Nanobody substitutions against a Certrevirus DUF2187 domain-containing protein

Target sequence: MQMNDFVGNPLTIGDEVVFTEYKRHGMTCGKIIGFSKTLHMAIIEYTSEGGSVRKTKKTSGYVVKVVK

Starting nanobody sequence: QVQLQESGGGLVQAGGSLRLSCAASGNTDDIAAMGWYRQAPGKERELVASIDRIGFAYYADSVKGRFTISRDNAKNTVYLQMNSLKPEDTAVYYCAAITEDGLEDSDDDEPTYQYWGQGTQVTVSS

A model of the two together, with the target as the first chain:
């Protein structure tokens, strides 16, 4: 399964990304850890503001790959 | 909770068109994405098309250029316009939805949509 970020860059497991949350200010940094074929979404692991490690799922419309 | 009601299925000749509708009710403001799946007899259910809150759409390769997913936010309804239908498009088509809270489920090995309609039959005859 191949999935792109918001601007068309291919996403790969291990990529650093930024993503947004509905009804929340700012962007959150995370890492691609997988893809869901059933949702057609990227699975992203990140650390919440409280310090806990969490997972979320995002479509291409909510994710941008960090390129350094 | 979210309830989904499909309509628009039926029998059509190859080359024809159908438009499926899926009306969502309940806590619709929390819906993050909606999609259409299909399942033919003896086959696995497959994702056909999906659309997120901001209008980003995905299409399976088998339907690209022939099917269009769209959303009417005022009616909380998602449509699947199916053109140039082929016999291999014959299946039960299901509408599905997932909420913002459902996207935050951290323990799911195979995440999937949370809410499903009853399905509508599409039959394409040659």
């Amino acid at each position: 399964m191949q999935m792109n970020d918001f601007v068309g860059n291919p996403l790969t497991i291990g990529d650093e990304v930024v993503f947004t949350e509905y009804k929340r200010h700012g962007m959150t940094c995370g890492k691609i850890i997988g893809f869901s074929k059933t949702l057609h979404m990227a699975i992203i692991e990140y650390t919440s503001e409280g310090g806990s490690v969490r997972k979320t799922k995002k479509t291409s419309g909510y994710v941008v790959k960090v390129v350094k | 909770q979210v309830q989904l009601q499909e309509s628009g299925g039926g029998l059509v000749q190859a080359g024809g068109s159908l438009r499926l509708s899926c009306a969502a009710s309940g806590n619709t403001d929390d819906i993050a994405a909606m999609g259409w799946y299909r399942q033919a007899p003896g086959k696995e259910r497959e994702l056909v098309a999906s659309i997120d809150r901001i209008g980003f759409a995905y299409y399976a390769d088998s339907v690209k250029g022939r099917f269009t997913i769209s959303r009417d936010n005022a009616k909380n309804t998602v449509y699947l316009q199916m053109n140039s239908l082929k016999p291999e498009d014959t299946a039960v088509y299901y509408c599905a939805a997932i909420t913002e809270d459902g996207l935050e489920d951290s323990d799911d090995d195979e995440p999937t949509y949370q809410y499903w309609g009853q399905g509508t039959q599409v039959t394409v005859s040659s």

The starting nanobody sits on a patch of strands and loops. Its CDR2 faces target F6, Y22, H40 and T59 to Y62, while CDR3 runs along target K57 and reaches Y22, L39 and M41. Framework Y37 hydrogen-bonds to the backbone of target T38. Numbering is sequential along each chain, not by an antibody scheme.

Every structure here is a computed model, and every statement about binding comes from a prediction rather than a measurement. Each round substitutes nanobody residues in the template, meaning the best design so far, and is compared with it.

Round 1 is S106V in CDR3, where the serine only grazes target K55 and K57. Is the variant predicted to improve on the template?

Result: No, the two are roughly equal. Valine packs against target K55, while nanobody P111 loses a backbone hydrogen bond to target T38. The extra nonpolar contact seems to add little, and the template stays.

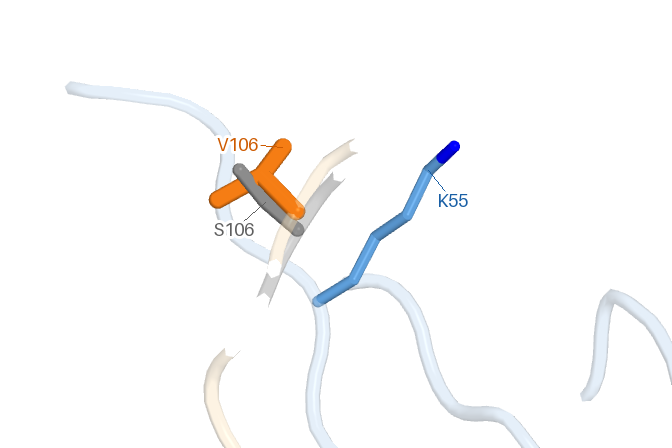
S106V beside target K55, with the old side chain gray, the new one orange and target residues blue. Dashes in these pictures mark polar contacts in a single prediction; the description keeps to bonds found in a majority of the models.

Round 2 is L103E/P111V/Y113M in CDR3. L103 packs on target M41 and pairs backbones with K57. P111 lies against target S36, L39, I43 and K57, its backbone bonding to S36 and T38, and Y113 rests on target L39. Does the set reduce predicted binding?

Result: Yes, it reduces it. E103 gains a salt bridge to target K58 but leaves M41 and sits near the like-charged E21. V111 loses target I43 and the bond to S36, while M113 keeps L39. Lost packing and repulsion may outweigh the salt bridge, though no single substitution can be blamed.

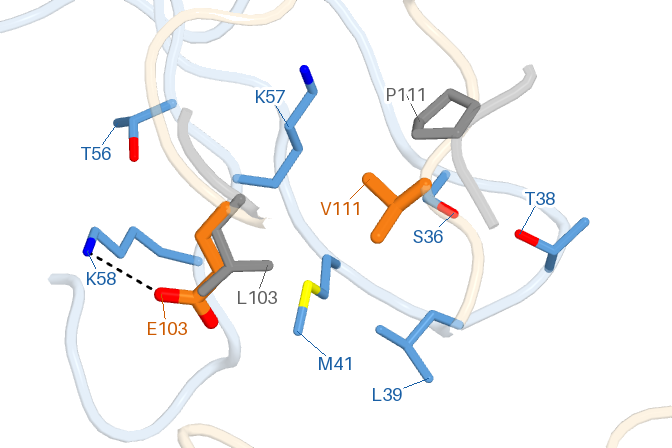
P111V and L103E among target S36, T38, L39, M41, K57 and K58.

Round 3 is D52F in CDR2. The aspartate packs against target T59 and hydrogen-bonds to it. Any predicted benefit?

Result: None, it is a liability. Phenylalanine packs on target M41 and T59 but cannot make the hydrogen bond. Nanobody L103 also loses its backbone pairing with target K57, so the ring may be crowding a spot suited to a small polar group.

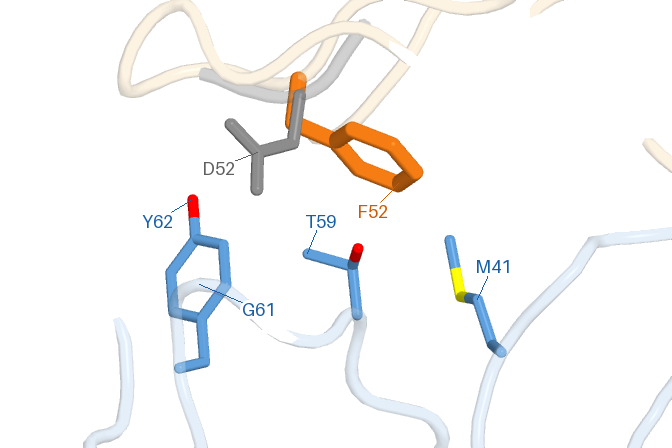
D52F near target M41, T59, G61 and Y62.

Round 4 is F56W in CDR2, where the phenylalanine lies against target F6, S60 and G61. What is the predicted verdict?

Result: Detrimental. The pose shifts, and tryptophan settles on target M1 and H40 instead. Nanobody I54 leaves target Y62, and nanobody I98 leaves target L39. The larger ring probably does not fit where phenylalanine does.

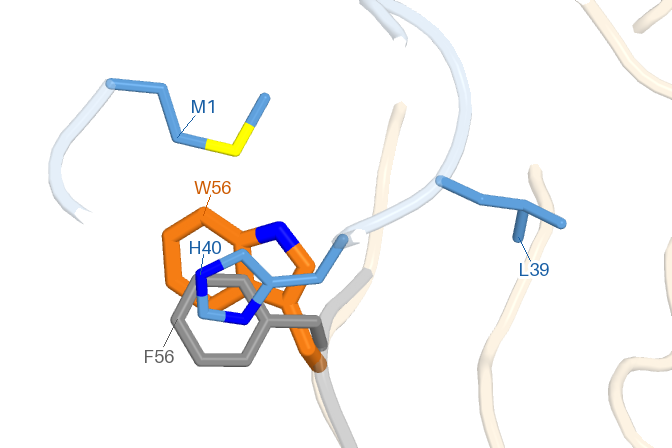
F56W with target M1, L39 and H40, the old binder overlaid on the new pose.

Round 5 is D52T/I98M/E100F, spanning CDR2 and CDR3. D52 bonds to target T59, I98 packs on target L39, and E100 on target Y22. Would the modelled grip tighten or loosen?

Result: It loosens. In a shifted pose, T52 and M98 both touch target L39, F100 finds no stable partner, and nanobody Y37 loses its bond to target T38. As in round 3, replacing D52 removes the bond to target T59, which may be part of the cost.

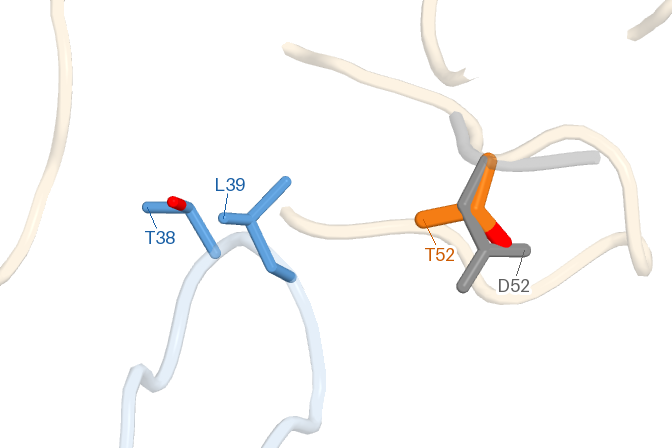
D52T with target T38 and L39, the old binder overlaid on the new pose.

Round 6 is E100M/S106Q/T112L in CDR3. E100 rests on target Y22, S106 grazes target K55 and K57, and T112 brushes target T38 and L39. How does the set rate for predicted binding?

Result: Harmful, most likely. M100 keeps target Y22, Q106 makes no lasting contact, and L112 stays at the margin. Nanobody L103 loses its backbone pairing with target K57, which suggests that the loop is disturbed with little gained in return.

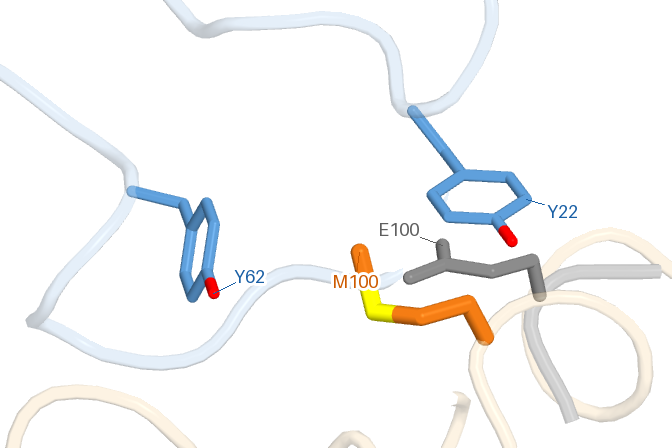
E100M beside target Y22 and Y62.

Round 7 is E100F alone, replacing the CDR3 glutamate that packs on target Y22. Is this predicted to improve on the template?

Result: No, it is a step backward. The ring packs on both target Y22 and Y62, an appealing aromatic match, yet nanobody R53 leaves target Y22 and the backbone pairing of nanobody L103 with target K57 disappears. A nonpolar side chain here may unsettle its neighbors, as the methionine of round 6 also hints.

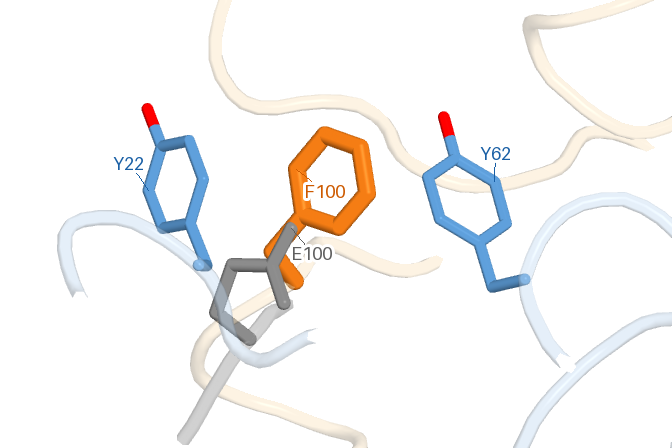
E100F beside target Y22 and Y62.

Round 8 is T112N in CDR3, where the threonine makes only glancing contact with target T38 and L39. Does it reduce predicted binding?

Result: No, binding holds about level. Asparagine packs on target T38, while nanobody P111 gives up its backbone bonds to target S36 and T38. This edge of the interface appears tolerant, and the template stays.

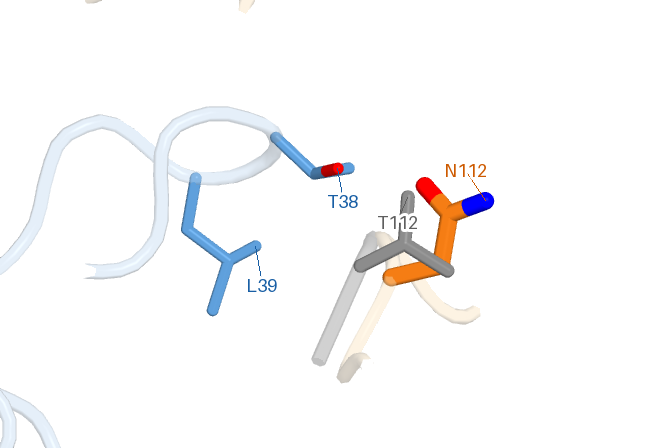
T112N beside target T38 and L39.

Round 9 is P111H in CDR3. The proline packs on target S36, L39, I43 and K57, with backbone bonds to S36 and T38. Any predicted benefit?

Result: No benefit, and no real harm. Histidine retains just the packing on target K57. The contacts do not explain why so much can be lost at so little cost. The proline is kept.

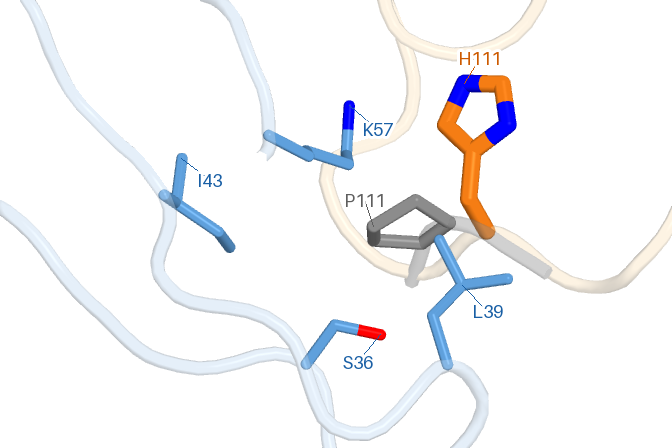
P111H with target S36, L39, I43 and K57.

Round 10 is Y58H in CDR2, where the tyrosine packs against target H40. What is the predicted verdict?

Result: Detrimental. Histidine keeps target H40 and adds packing and a hydrogen bond to S60. Farther off, nanobody L103 and P111 lose backbone bonds to target K57 and S36, respectively. The local gain may come at the expense of how CDR3 sits.

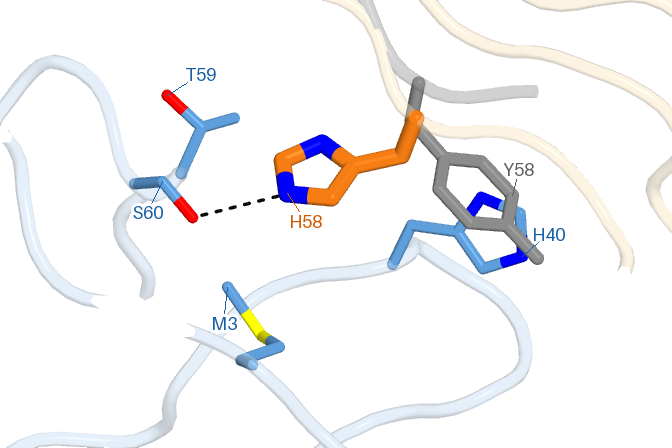
Y58H near target M3, H40, T59 and S60.

Round 11 is L103M in CDR3. The leucine packs on target M41 and pairs its backbone with K57. Would the modelled grip tighten or loosen?

Result: It tightens, and this variant becomes the template. Methionine keeps both contacts, packs on target K57, K58 and Y62 as well, and bonds to T56 through its backbone. Its flexible, unbranched chain probably fills this space better than leucine. CDR1 also engages, with D30 on target Y22 and A32 on target Y62, as nanobody R53 and I54 leave those rings.

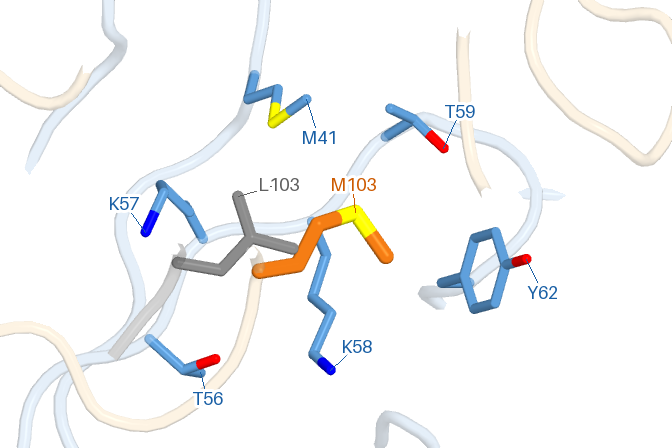
L103M among target M41, T56, K57, K58, T59 and Y62.

Round 12 is A33Y in CDR1, where the alanine lies just within reach of target T59. How does it rate for predicted binding?

Result: Very harmful, most likely. The variant has no reliable docked arrangement, so its contacts cannot be read. The alanine's light contact may reflect a tight space with no room for a tyrosine.

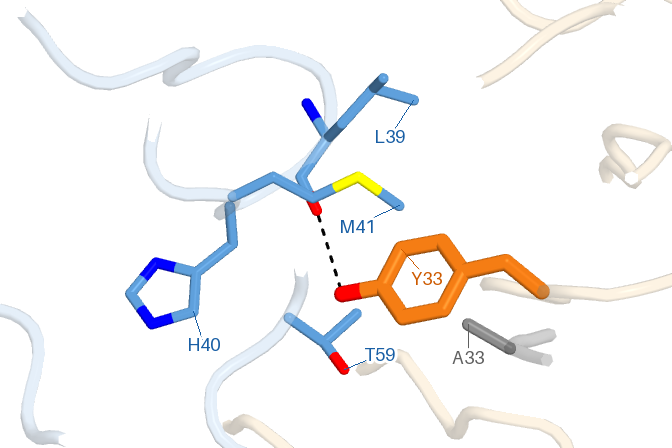
A33Y with target L39, H40, M41 and T59.

Round 13 is G102A in CDR3. In the template, the glycine backbone hydrogen-bonds to target K57. Is the variant predicted to be an improvement?

Result: No, it is a large step backward. Alanine holds no consistent contact, nanobody M103 stops packing on target K57, and nanobody A32 leaves target Y62. Glycine allows backbone angles that other residues resist, and the loop may need one here.

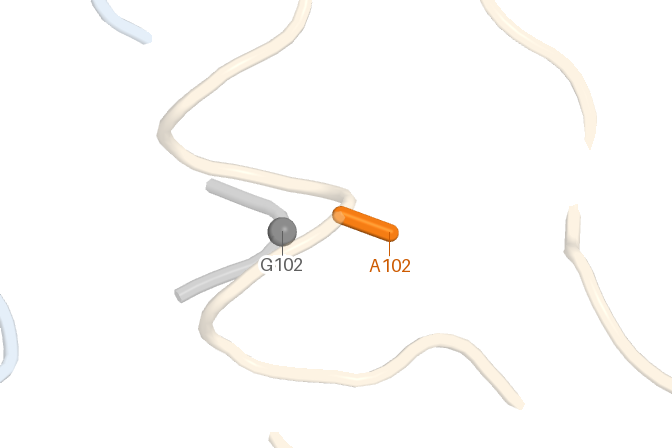
G102A, with no target residue close enough to be drawn.

Round 14 is P111H on the template carrying M103, where the proline packs on target L39 and K57. Does it reduce predicted binding?

Result: Yes, it reduces it. Histidine again touches only target K57. The CDR1 contacts with target Y22 and Y62 vanish, and nanobody R53 and I54 return to those rings. Proline may help maintain the arrangement that arrived with M103, which would explain why the same substitution is neutral in round 9.

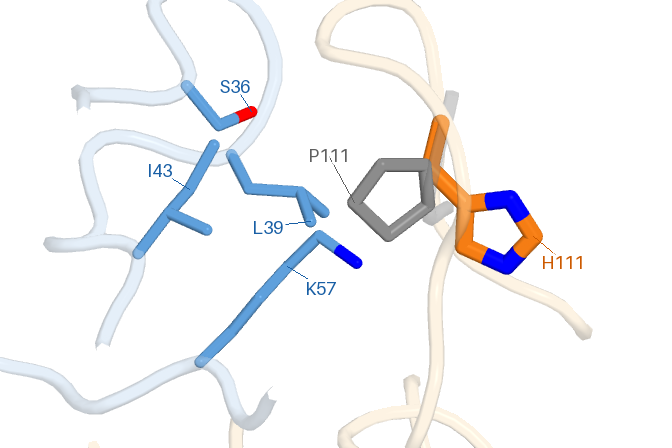
P111H with target S36, L39, I43 and K57.

Round 15 is D101L/D105N/D109Y in CDR3. D101 packs on target Y22. D105 bonds to target Y46 and packs on R54, but lies near the like-charged E21. D109 has no regular partner. Any predicted benefit?

Result: Yes, a predicted benefit, and all three join the template. L101 packs on target Y22, N105 bonds to target K57 through its backbone, and Y109 still has no steady partner. Leucine suits an aromatic surface, and asparagine removes a charge near target E21. Either could help, but their effects are not separated.

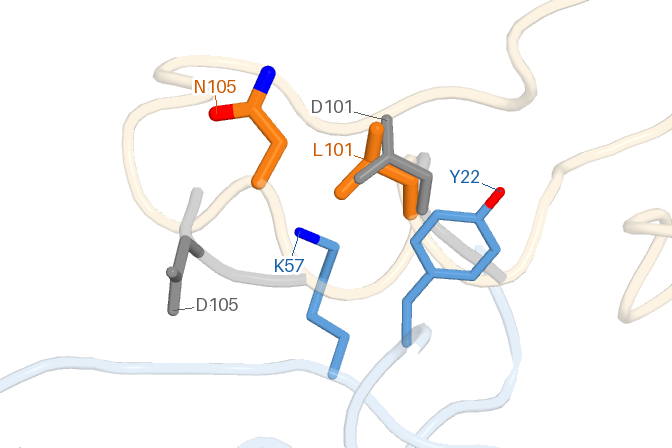
D105N and D101L with target Y22 and K57, the old binder overlaid on the new pose.

Round 16 is S106D in CDR3. The serine now packs on target K55 and hydrogen-bonds to its backbone. What is the predicted verdict?

Result: Beneficial, and D106 enters the template. Aspartate keeps both contacts and adds packing and a salt bridge with target R54. Charge pairing is the likely reason, which fits the lack of gain from valine in round 1, although that was on an earlier template.

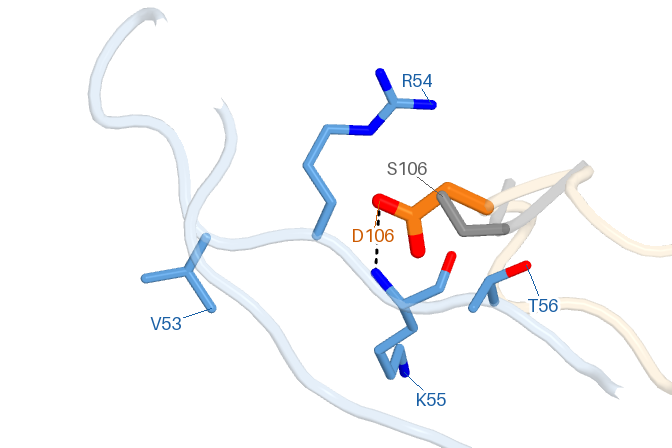
S106D along target V53, R54, K55 and T56.

Round 17 is L101A/E104N/Y113V in CDR3. L101 packs on target Y22, and Y113 on target L39. E104 lies against target E21 and Y22, bonds to the Y22 backbone and forms a salt bridge with K58. Would the modelled grip tighten or loosen?

Result: It loosens sharply. A101 falls out of contact and V113 merely brushes target T38. N104 hydrogen-bonds to target E21, T56 and K58 but cannot form the salt bridge, and CDR1 lets go of target Y22 and Y62. Together, these losses probably outweigh any relief of repulsion from target E21.

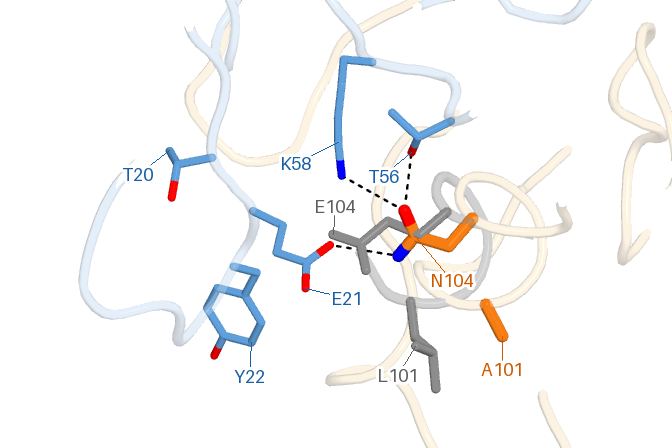
E104N and L101A near target T20, E21, Y22, T56 and K58.

Round 18 is E100I/M103A/Y113W in CDR3. E100 packs on target Y22 and Y62 and hydrogen-bonds to Y62. M103 lies against target M41, K58 and Y62, with backbone bonds to K57, and Y113 rests on target L39. How does the set rate for predicted binding?

Result: Very harmful, most likely. No dependable pose emerges. Alanine cannot fill the methionine's space and isoleucine cannot make the glutamate's hydrogen bond, but the share of each substitution is unknown.

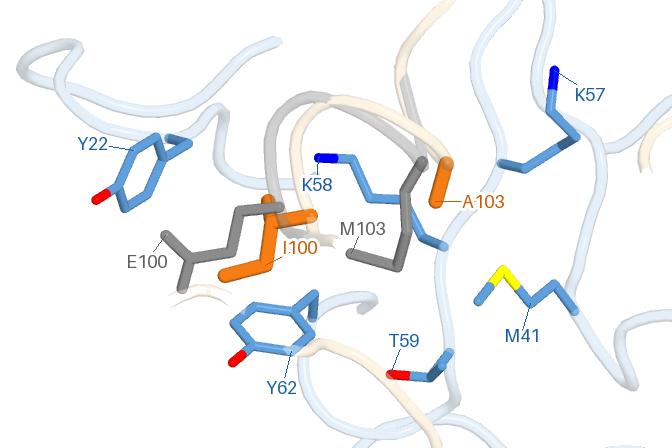
M103A and E100I with target Y22, M41, K57, K58, T59 and Y62.

Round 19 is Y58H/L101D/N105D, spanning CDR2 and CDR3. Y58 packs on target H40, L101 packs on target Y22, and the N105 backbone bonds to target K57. Is the variant predicted to improve on the template?

Result: No, it is a large step backward. All three replacements keep the same partners, so the contacts do not explain the drop. Y58H is unfavorable alone in round 10, and restoring two aspartates to an acidic loop may add to the cost.

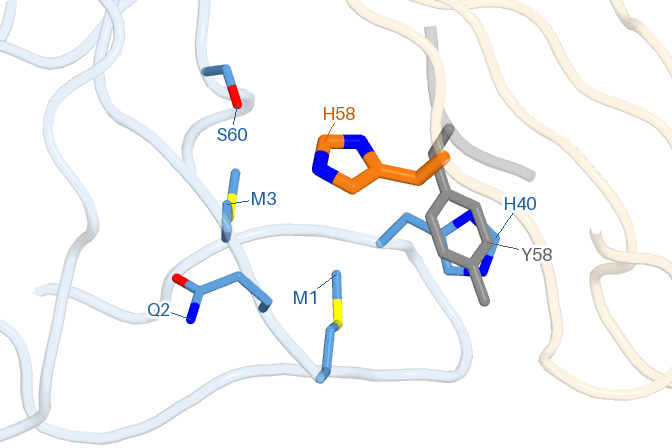
Y58H near target M1, Q2, M3, H40 and S60.

The best design is the template from round 16, carrying D101L/L103M/D105N/S106D/D109Y. It has a confidently modelled interface and is predicted to bind far better than the starting nanobody.

Final sequence: QVQLQESGGGLVQAGGSLRLSCAASGNTDDIAAMGWYRQAPGKERELVASIDRIGFAYYADSVKGRFTISRDNAKNTVYLQMNSLKPEDTAVYYCAAITELGMENDDDYEPTYQYWGQGTQVTVSS

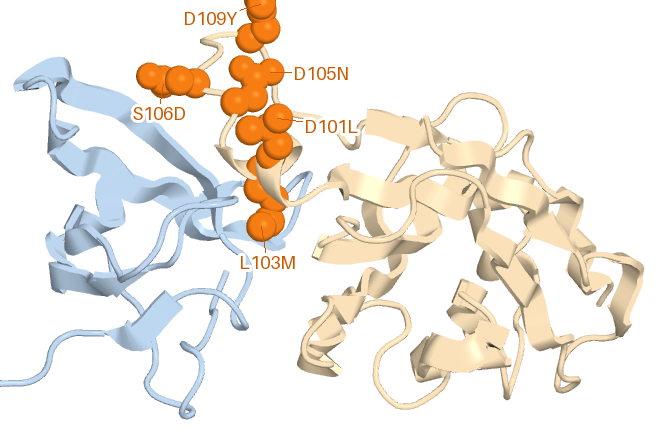
The whole final complex, with the target pale blue, the binder pale orange and side chains that differ from the start as orange spheres.

The predictions favor a CDR3 whose backbone pairs with target K57, with glycine at nanobody position 102 and a long, flexible, nonpolar methionine at 103 against target M41, K58 and Y62. They favor acids that meet a basic partner, most clearly D106 with target R54 and probably E104 with target K58. Around target Y22 and Y62 they favor keeping E100, and they support L101 and a neutral N105, though these two are tested only in combinations.

Elsewhere, the models prefer the original residues: small A33 and polar D52 by target T59, F56 against target F6, S60 and G61, Y58 on target H40, and, once M103 is present, P111 on target L39 and K57. They disfavor added bulk at nanobody positions 33, 52, 56 and 102, nonpolar replacements for E100, and local gains in contact that cost the backbone pairing with target K57.